The target is the regulatory chain of aspartate carbamoyltransferase from an unclassified Lachnospiraceae bacterium, or possibly one domain of that chain. Its binding site combines exposed strand edges with a largely hydrophobic surface of short helices and loops.

Target sequence: MEKKDILKVECDIDMLDLDVLAFIDHNITVNVIKDGEIVSKKELFLPREIKNVIRCKNPRCITSVEQELPHIFVLADEKKEIYRCKYCEEKYSGHF

The starting design is an 80-residue minibinder: QKQEEEEKIPKKGKNEVIVIESSDFKKFGERLEKFIKILLEMIEKPGLSNSEERKEYYKKIEQIEIIIKAIKKEKKEKKQ

Co-folded model of the target and the binder:
């Protein structure tokens, strides 16, 4: 028996970065309610790519010397929720 | 300069309410708090090259803090 609780957050949807939220916890659902009616229901999925959210810590990565490069991580294993650096493939180890 | 500025206000500009559904808000909240620490580390790193990048990290932190505050408020109200 699966139960879900709800949380009301009073903010504009424009203030939420759904890719960041999905990276944090993709098992949430975000509903937008206007005038008492649900106008948008967004089920989240792990983003295929995240940019400038986390930094690569591999000292051999090009990002350690090229400070203008964006730090990009790519979803490598969806079931294990593993992300790897786009440049050096170093695994992100800061799982929640 | 005389205004009956507060006699009535139409509901303009803010009609949205965001409702988040989760089976485990405790875990969600803990993940949000850990992510704030990650973002603060990014802001404090000497390699952060410009103020626009720094502003983007602060925007992410602000968004997450709004959600964390909502989680804590709901938890407190349930205990009442």
């Amino acid at each position: 028996m699966e139960k879900k609780d709800i949380l009301k957050v009073e903010c504009d949807i424009d203030m939420l970065d759904l890719d960041v939220l999905a990276f944090i916890d993709h098992n949430i659902t975000v509903n937008v309610i206007k005038d008492g009616e649900i106008v948008s229901k967004k089920e989240l999925f792990l983003p295929r790519e995240i940019k400038n959210v986390i930094r690569c810590k591999n000292p051999r990565c090009i990002t350690s010397v090229e400070q203008e490069l964006p730090h990009i991580f790519v979803l490598a294993d969806e079931k294990k929720e593993i992300y790897r650096c786009k440049y050096c493939e170093e695994k992100y180890s800061g799982h929640f | 300069q005389k205004q009956e500025e507060e006699e009535k206000i139409p509901k303009k500009g803010k009609n949205e309410v965001i409702v988040i559904e989760s089976s485990d808000f405790k875990k969600f909240g803990e993940r949000l708090e850990k992510f704030i620490k990650i973002l603060l580390e990014m802001i404090e790193k000497p390699g952060l090259s410009n103020s626009e990048e720094r502003k983007e990290y602060y925007k992410k932190i602000e968004q997450i803090e709004i959600i964390i505050k909502a989680i804590k408020k709901e938890k407190k109200e349930k205990k009442q």

The binder's strand pairs with target backbone on both sides, around Asp5–Val9 and Thr29–Ile33, while its two helices cover the neighbouring surface. All structures and binding outcomes here are predictions from modelled interfaces, not measurements. Each candidate makes one replacement in the parent sequence, the best binder design so far.

## Candidate 1: Val17→Ala

Val17, on the binder's strand, makes a backbone hydrogen bond with target Ile33. Shortening it to alanine is predicted to be tolerated. The bond survives, and Ala17 lies against target Lys8 and Glu10. Backbone pairing probably matters more here than the side chain. The parent sequence stays as it is.

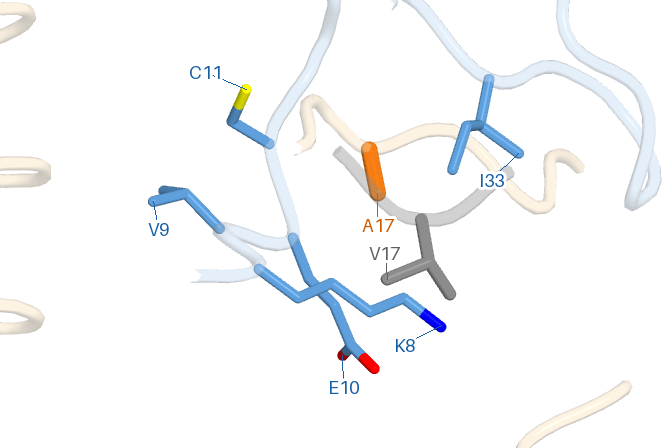
Val17→Ala near target Lys8, Glu10 and Ile33, with the old side chain gray, the new one orange and target residues blue. In every panel, a dashed line is a polar contact in that particular model; the description keeps to bonds found in a majority of the models.

## Candidate 2: Tyr57→Trp

In the binder's second helix, Tyr57 only grazes target Asn52, Val53 and Arg55. With tryptophan, computed binding is about level. The larger ring forms a hydrogen bond to the backbone of Asn52, but this brings no evident benefit and the replacement is not kept.

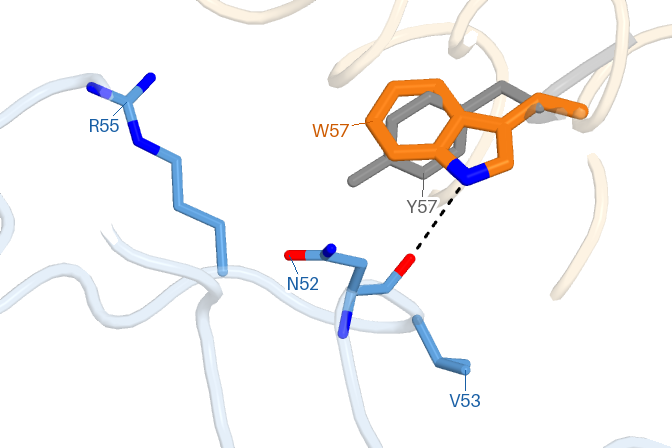
Tyr57→Trp beside target Asn52, Val53 and Arg55.

## Candidate 3: Phe28→Tyr

Phe28, in the binder's first helix, rests on target Asp25 and Ile28. The tyrosine candidate ties with the parent sequence in the prediction. It holds both contacts and also reaches target Ile24, suggesting that the ring does the work and the hydroxyl is simply accommodated. Phenylalanine stays.

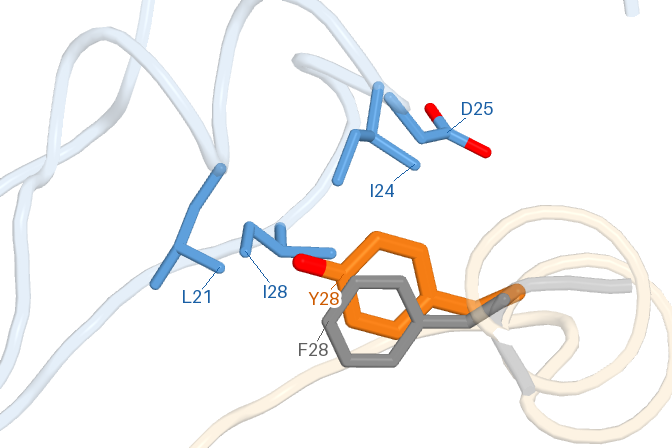
Phe28→Tyr with target Ile24, Asp25 and Ile28.

## Candidate 4: Ile71→Val

Ile71 of the binder's second helix touches target Leu7. Valine leaves computed binding essentially unchanged. Although one carbon smaller, it still reaches Leu7, so either branched hydrophobic residue seems sufficient. The parent sequence keeps isoleucine.

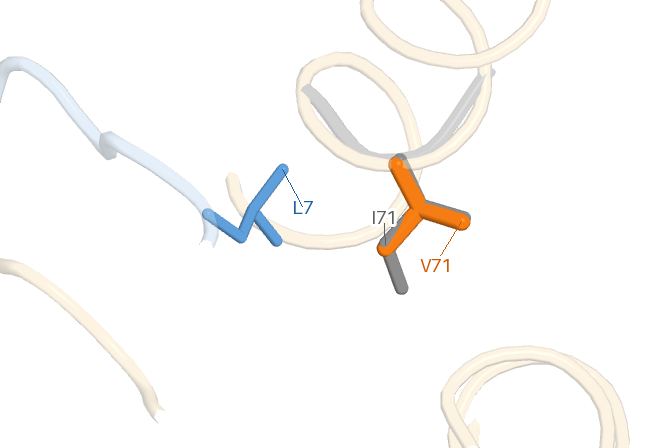
Ile71→Val next to target Leu7.

## Candidate 5: Arg31→Ala

From the binder's first helix, Arg31 lies against target Ile24 and Phe96 and donates a hydrogen bond to the Ile24 backbone. The alanine candidate is predicted to bind more weakly and is dropped. Only the Phe96 contact remains. Arginine offers a long nonpolar stem and a polar tip, and losing both interactions with Ile24 probably explains the decline.

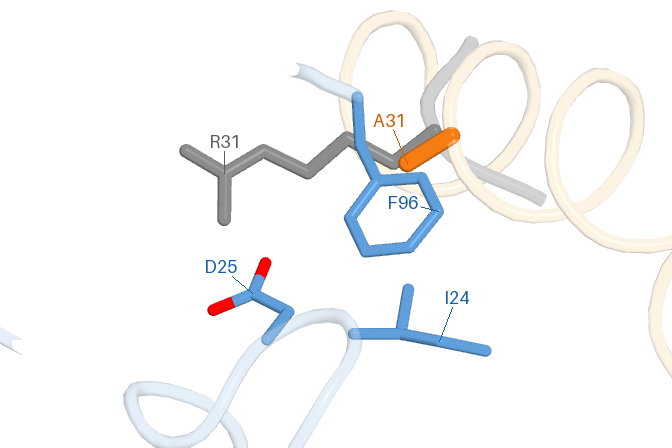
Arg31→Ala among target Ile24, Asp25 and Phe96.

## Candidate 6: Leu32→Met

Leu32, also in the binder's first helix, sits against target Ile24. Methionine is neither superior nor inferior by the score. Its flexible chain touches target Leu21 as well as Ile24, but apparently fills this hydrophobic space no more usefully. Leucine is retained.

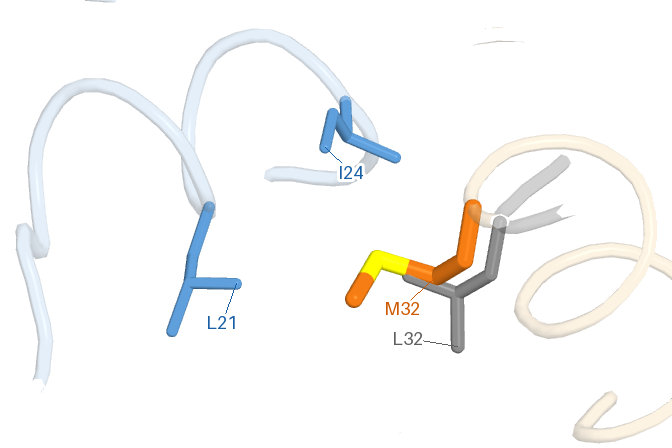
Leu32→Met beside target Leu21 and Ile24.

## Candidate 7: Ile38→Leu

Further along that helix, binder Ile38 has only marginal contact with target Ile54, Tyr92, Gly94 and Phe96. Moving the branch point by substituting leucine is predicted to be tolerated. Leu38 settles against Phe96, perhaps too peripheral a contact to matter, and is not carried forward.

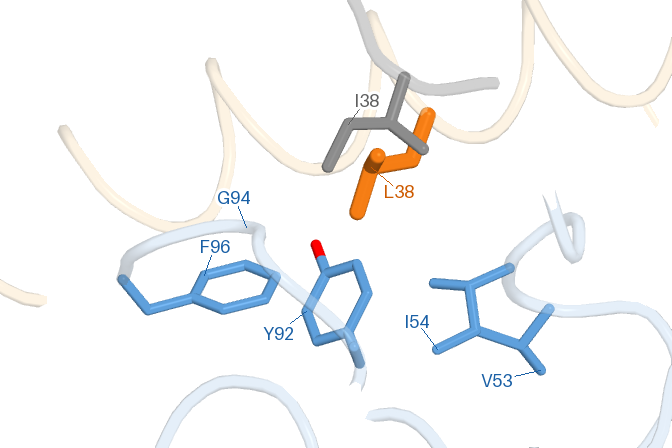
Ile38→Leu near target Ile54, Tyr92 and Phe96.

## Candidate 8: Gln63→Met

Gln63, in the binder's second helix, contacts target Leu16 and Asp17 and hydrogen-bonds to the backbones of Met15 and Asp17. With methionine, computed binding goes up.

Met63 gives up those hydrogen bonds but nestles against target Met15, Leu16, Asp17, Val20 and Leu21. Nearby, binder Lys60 gains a salt bridge with Asp17. The patch is mostly hydrophobic, so burying it under a flexible nonpolar chain is likely worth more than the lost bonds, which water can replace. This candidate becomes the parent sequence.

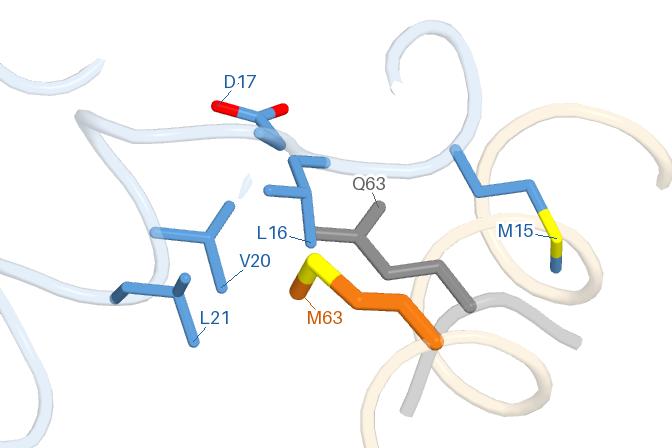
Gln63→Met with target Met15, Leu16, Asp17, Val20 and Leu21.

## Candidate 9: Arg31→Leu

In the new parent sequence, binder Arg31 still touches target Ile24 and bonds to its backbone. Leucine comes out behind in the prediction. It contacts target Asp25 instead and, like alanine, loses both links to Ile24. Nonpolar bulk apparently cannot substitute for arginine's reach and hydrogen bond, so Arg31 remains.

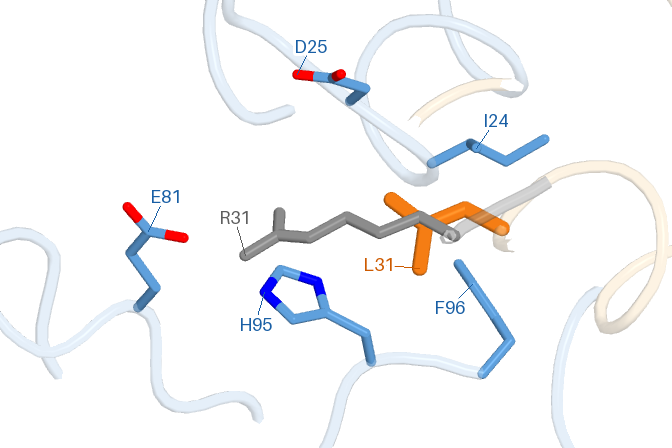
Arg31→Leu near target Ile24, Asp25 and Phe96.

## Candidate 10: Ile18→Val

Ile18, on the binder's strand, pairs with the backbone of target Val9 and contacts Val9, Cys11, Leu16 and Val32. Computed binding holds steady with valine. The pairing persists, and the side chain trades Val32 for target Ile13. Both branched residues suit a strand and seem to fit this hydrophobic cluster. The parent sequence is unchanged.

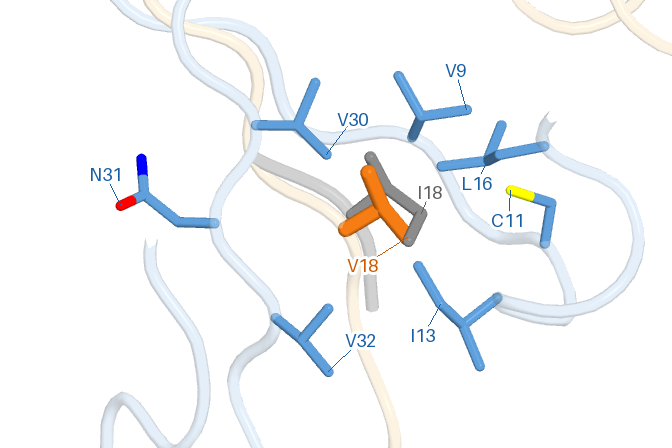
Ile18→Val among target Val9, Cys11, Ile13, Leu16 and Val32.

## Candidate 11: Phe28→Arg

Binder Phe28 now covers target Ile24, Asp25 and Ile28. Putting arginine there is predicted to be damaging. Arg28 forms a salt bridge with Asp25 and still touches Ile28, but leaves Ile24. An exposed charge pair probably cannot repay the loss of a ring over hydrophobic surface, and the candidate is set aside.

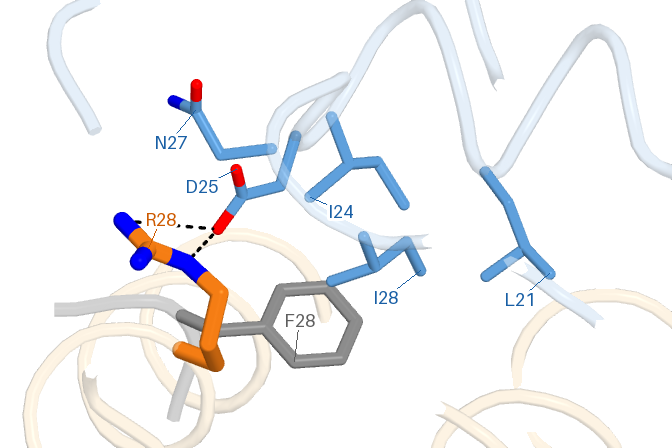
Phe28→Arg beside target Ile24, Asp25 and Ile28.

## Candidate 12: Lys34→Arg

Lys34, in the binder's first helix, just brushes target His95. The arginine candidate is roughly equal by the score. It adds a hydrogen bond to the His95 backbone, but a bond to the presumably mobile end of the target chain may be worth little. Lysine stays.

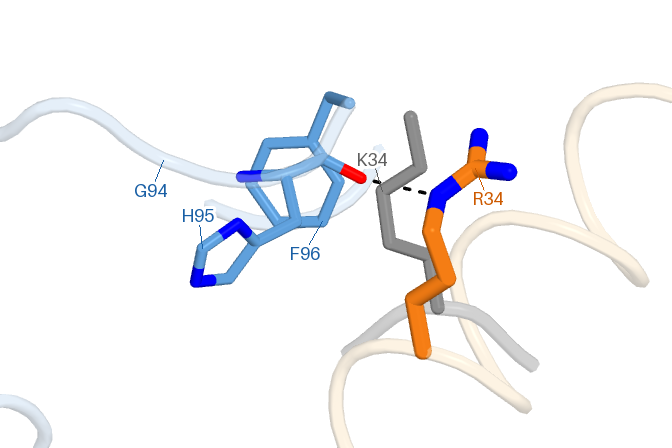
Lys34→Arg near target Gly94, His95 and Phe96.

## Candidate 13: Tyr57→Ser

At this stage binder Tyr57 makes only faint contact with target Val53 and Arg55. Cutting it back to serine is predicted to be tolerated. Ser57 has no lasting contact with the target, which suggests the ring contributes little in this parent sequence. With nothing gained, tyrosine is retained.

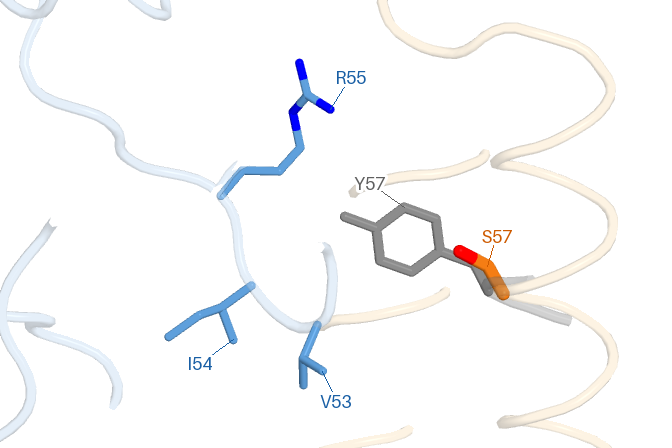
Tyr57→Ser near target Val53, Ile54 and Arg55.

## Candidate 14: Phe28→Val

Valine takes the place of the binder ring that spans target Ile24, Asp25 and Ile28. Computed binding goes down. Val28 reaches Asp25 and Ile28 but, like arginine, misses Ile24. Since tyrosine is tolerated, the position seems to need a broad aromatic face, not merely a hydrophobic residue. Phe28 is kept.

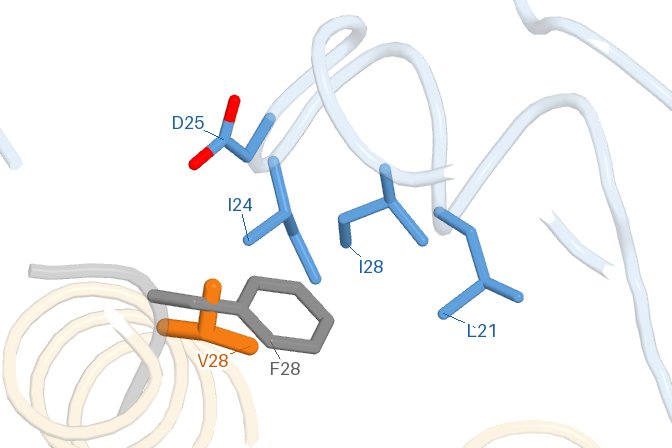
Phe28→Val with target Ile24, Asp25 and Ile28.

## Candidate 15: Phe35→Tyr

Phe35, in the binder's first helix, is surrounded by target Val20, Phe23, Ile24, Val53 and Ile54. The tyrosine candidate is predicted to bind more tightly.

Its ring contacts target Val20, Ile24, Val53 and Phe96, and it gains a hydrogen bond to the Val53 backbone. Elsewhere, binder Asn50 bonds to the backbone of target Gln67, and binder Glu56 to target Asn52. The hydroxyl probably supplies a polar anchor while the ring preserves hydrophobic burial, though the other new bonds may share the credit. Tyr35 joins Met63 in the parent sequence.

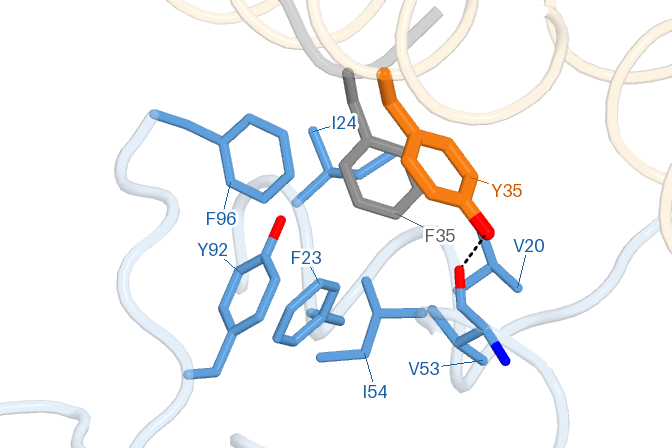
Phe35→Tyr among target Val20, Phe23, Ile24, Val53 and Phe96.

## Candidate 16: Tyr57→Trp

With Tyr35 present, binder Tyr57 rests against target Asn52 and Arg55. Tryptophan here is inferior by the score and is not adopted. It keeps only Arg55, and the bonds made by binder Asn50 and Glu56 disappear. The same replacement was neutral when position 57 hardly met the target, so the bulkier ring likely disturbs a fit that has since become closer.

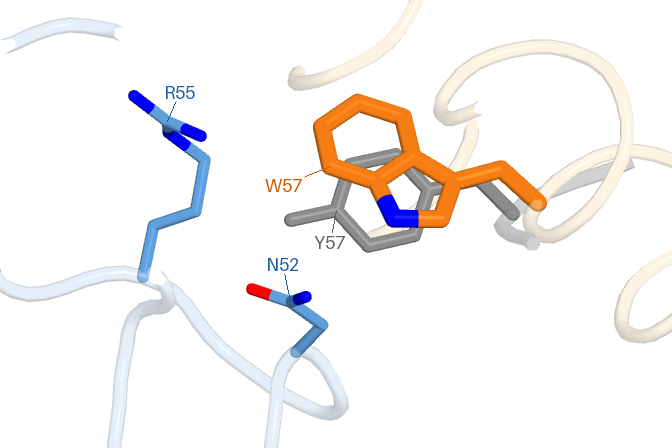
Tyr57→Trp beside target Asn52 and Arg55.

## The resulting design

The best design is candidate 15, which carries Gln63→Met and Phe35→Tyr. It comes out far ahead of the starting design in the prediction, and its interface is modelled with confidence.

Final sequence: QKQEEEEKIPKKGKNEVIVIESSDFKKFGERLEKYIKILLEMIEKPGLSNSEERKEYYKKIEMIEIIIKAIKKEKKEKKQ

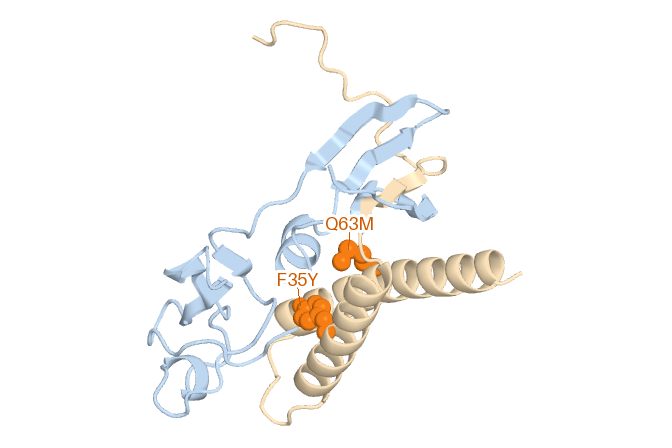
The whole final complex, with the target pale blue, the binder pale orange and the side chains that differ from the start as orange spheres.

## What this target wants

The predictions favor a binder whose strand, positions 17–22, pairs with the target on both sides, while its helices cover the hydrophobic surface around target Val20, Leu21 and Ile24. On those helices they favor methionine at 63 for the patch from target Met15 to Leu21, tyrosine at 35 to combine burial with a bond to the target's Val53 backbone, an aromatic ring at 28, and arginine at 31 to reach the target's Ile24 backbone.

Conservative replacements at binder positions 17, 18, 32, 34, 38 and 71 make little predicted difference. The changes to avoid are arginine or valine at 28, alanine or leucine at 31, and tryptophan at 57 once Tyr35 is present. An added hydrogen bond or salt bridge does not by itself improve computed binding, and it appears most useful where hydrophobic packing is preserved around it.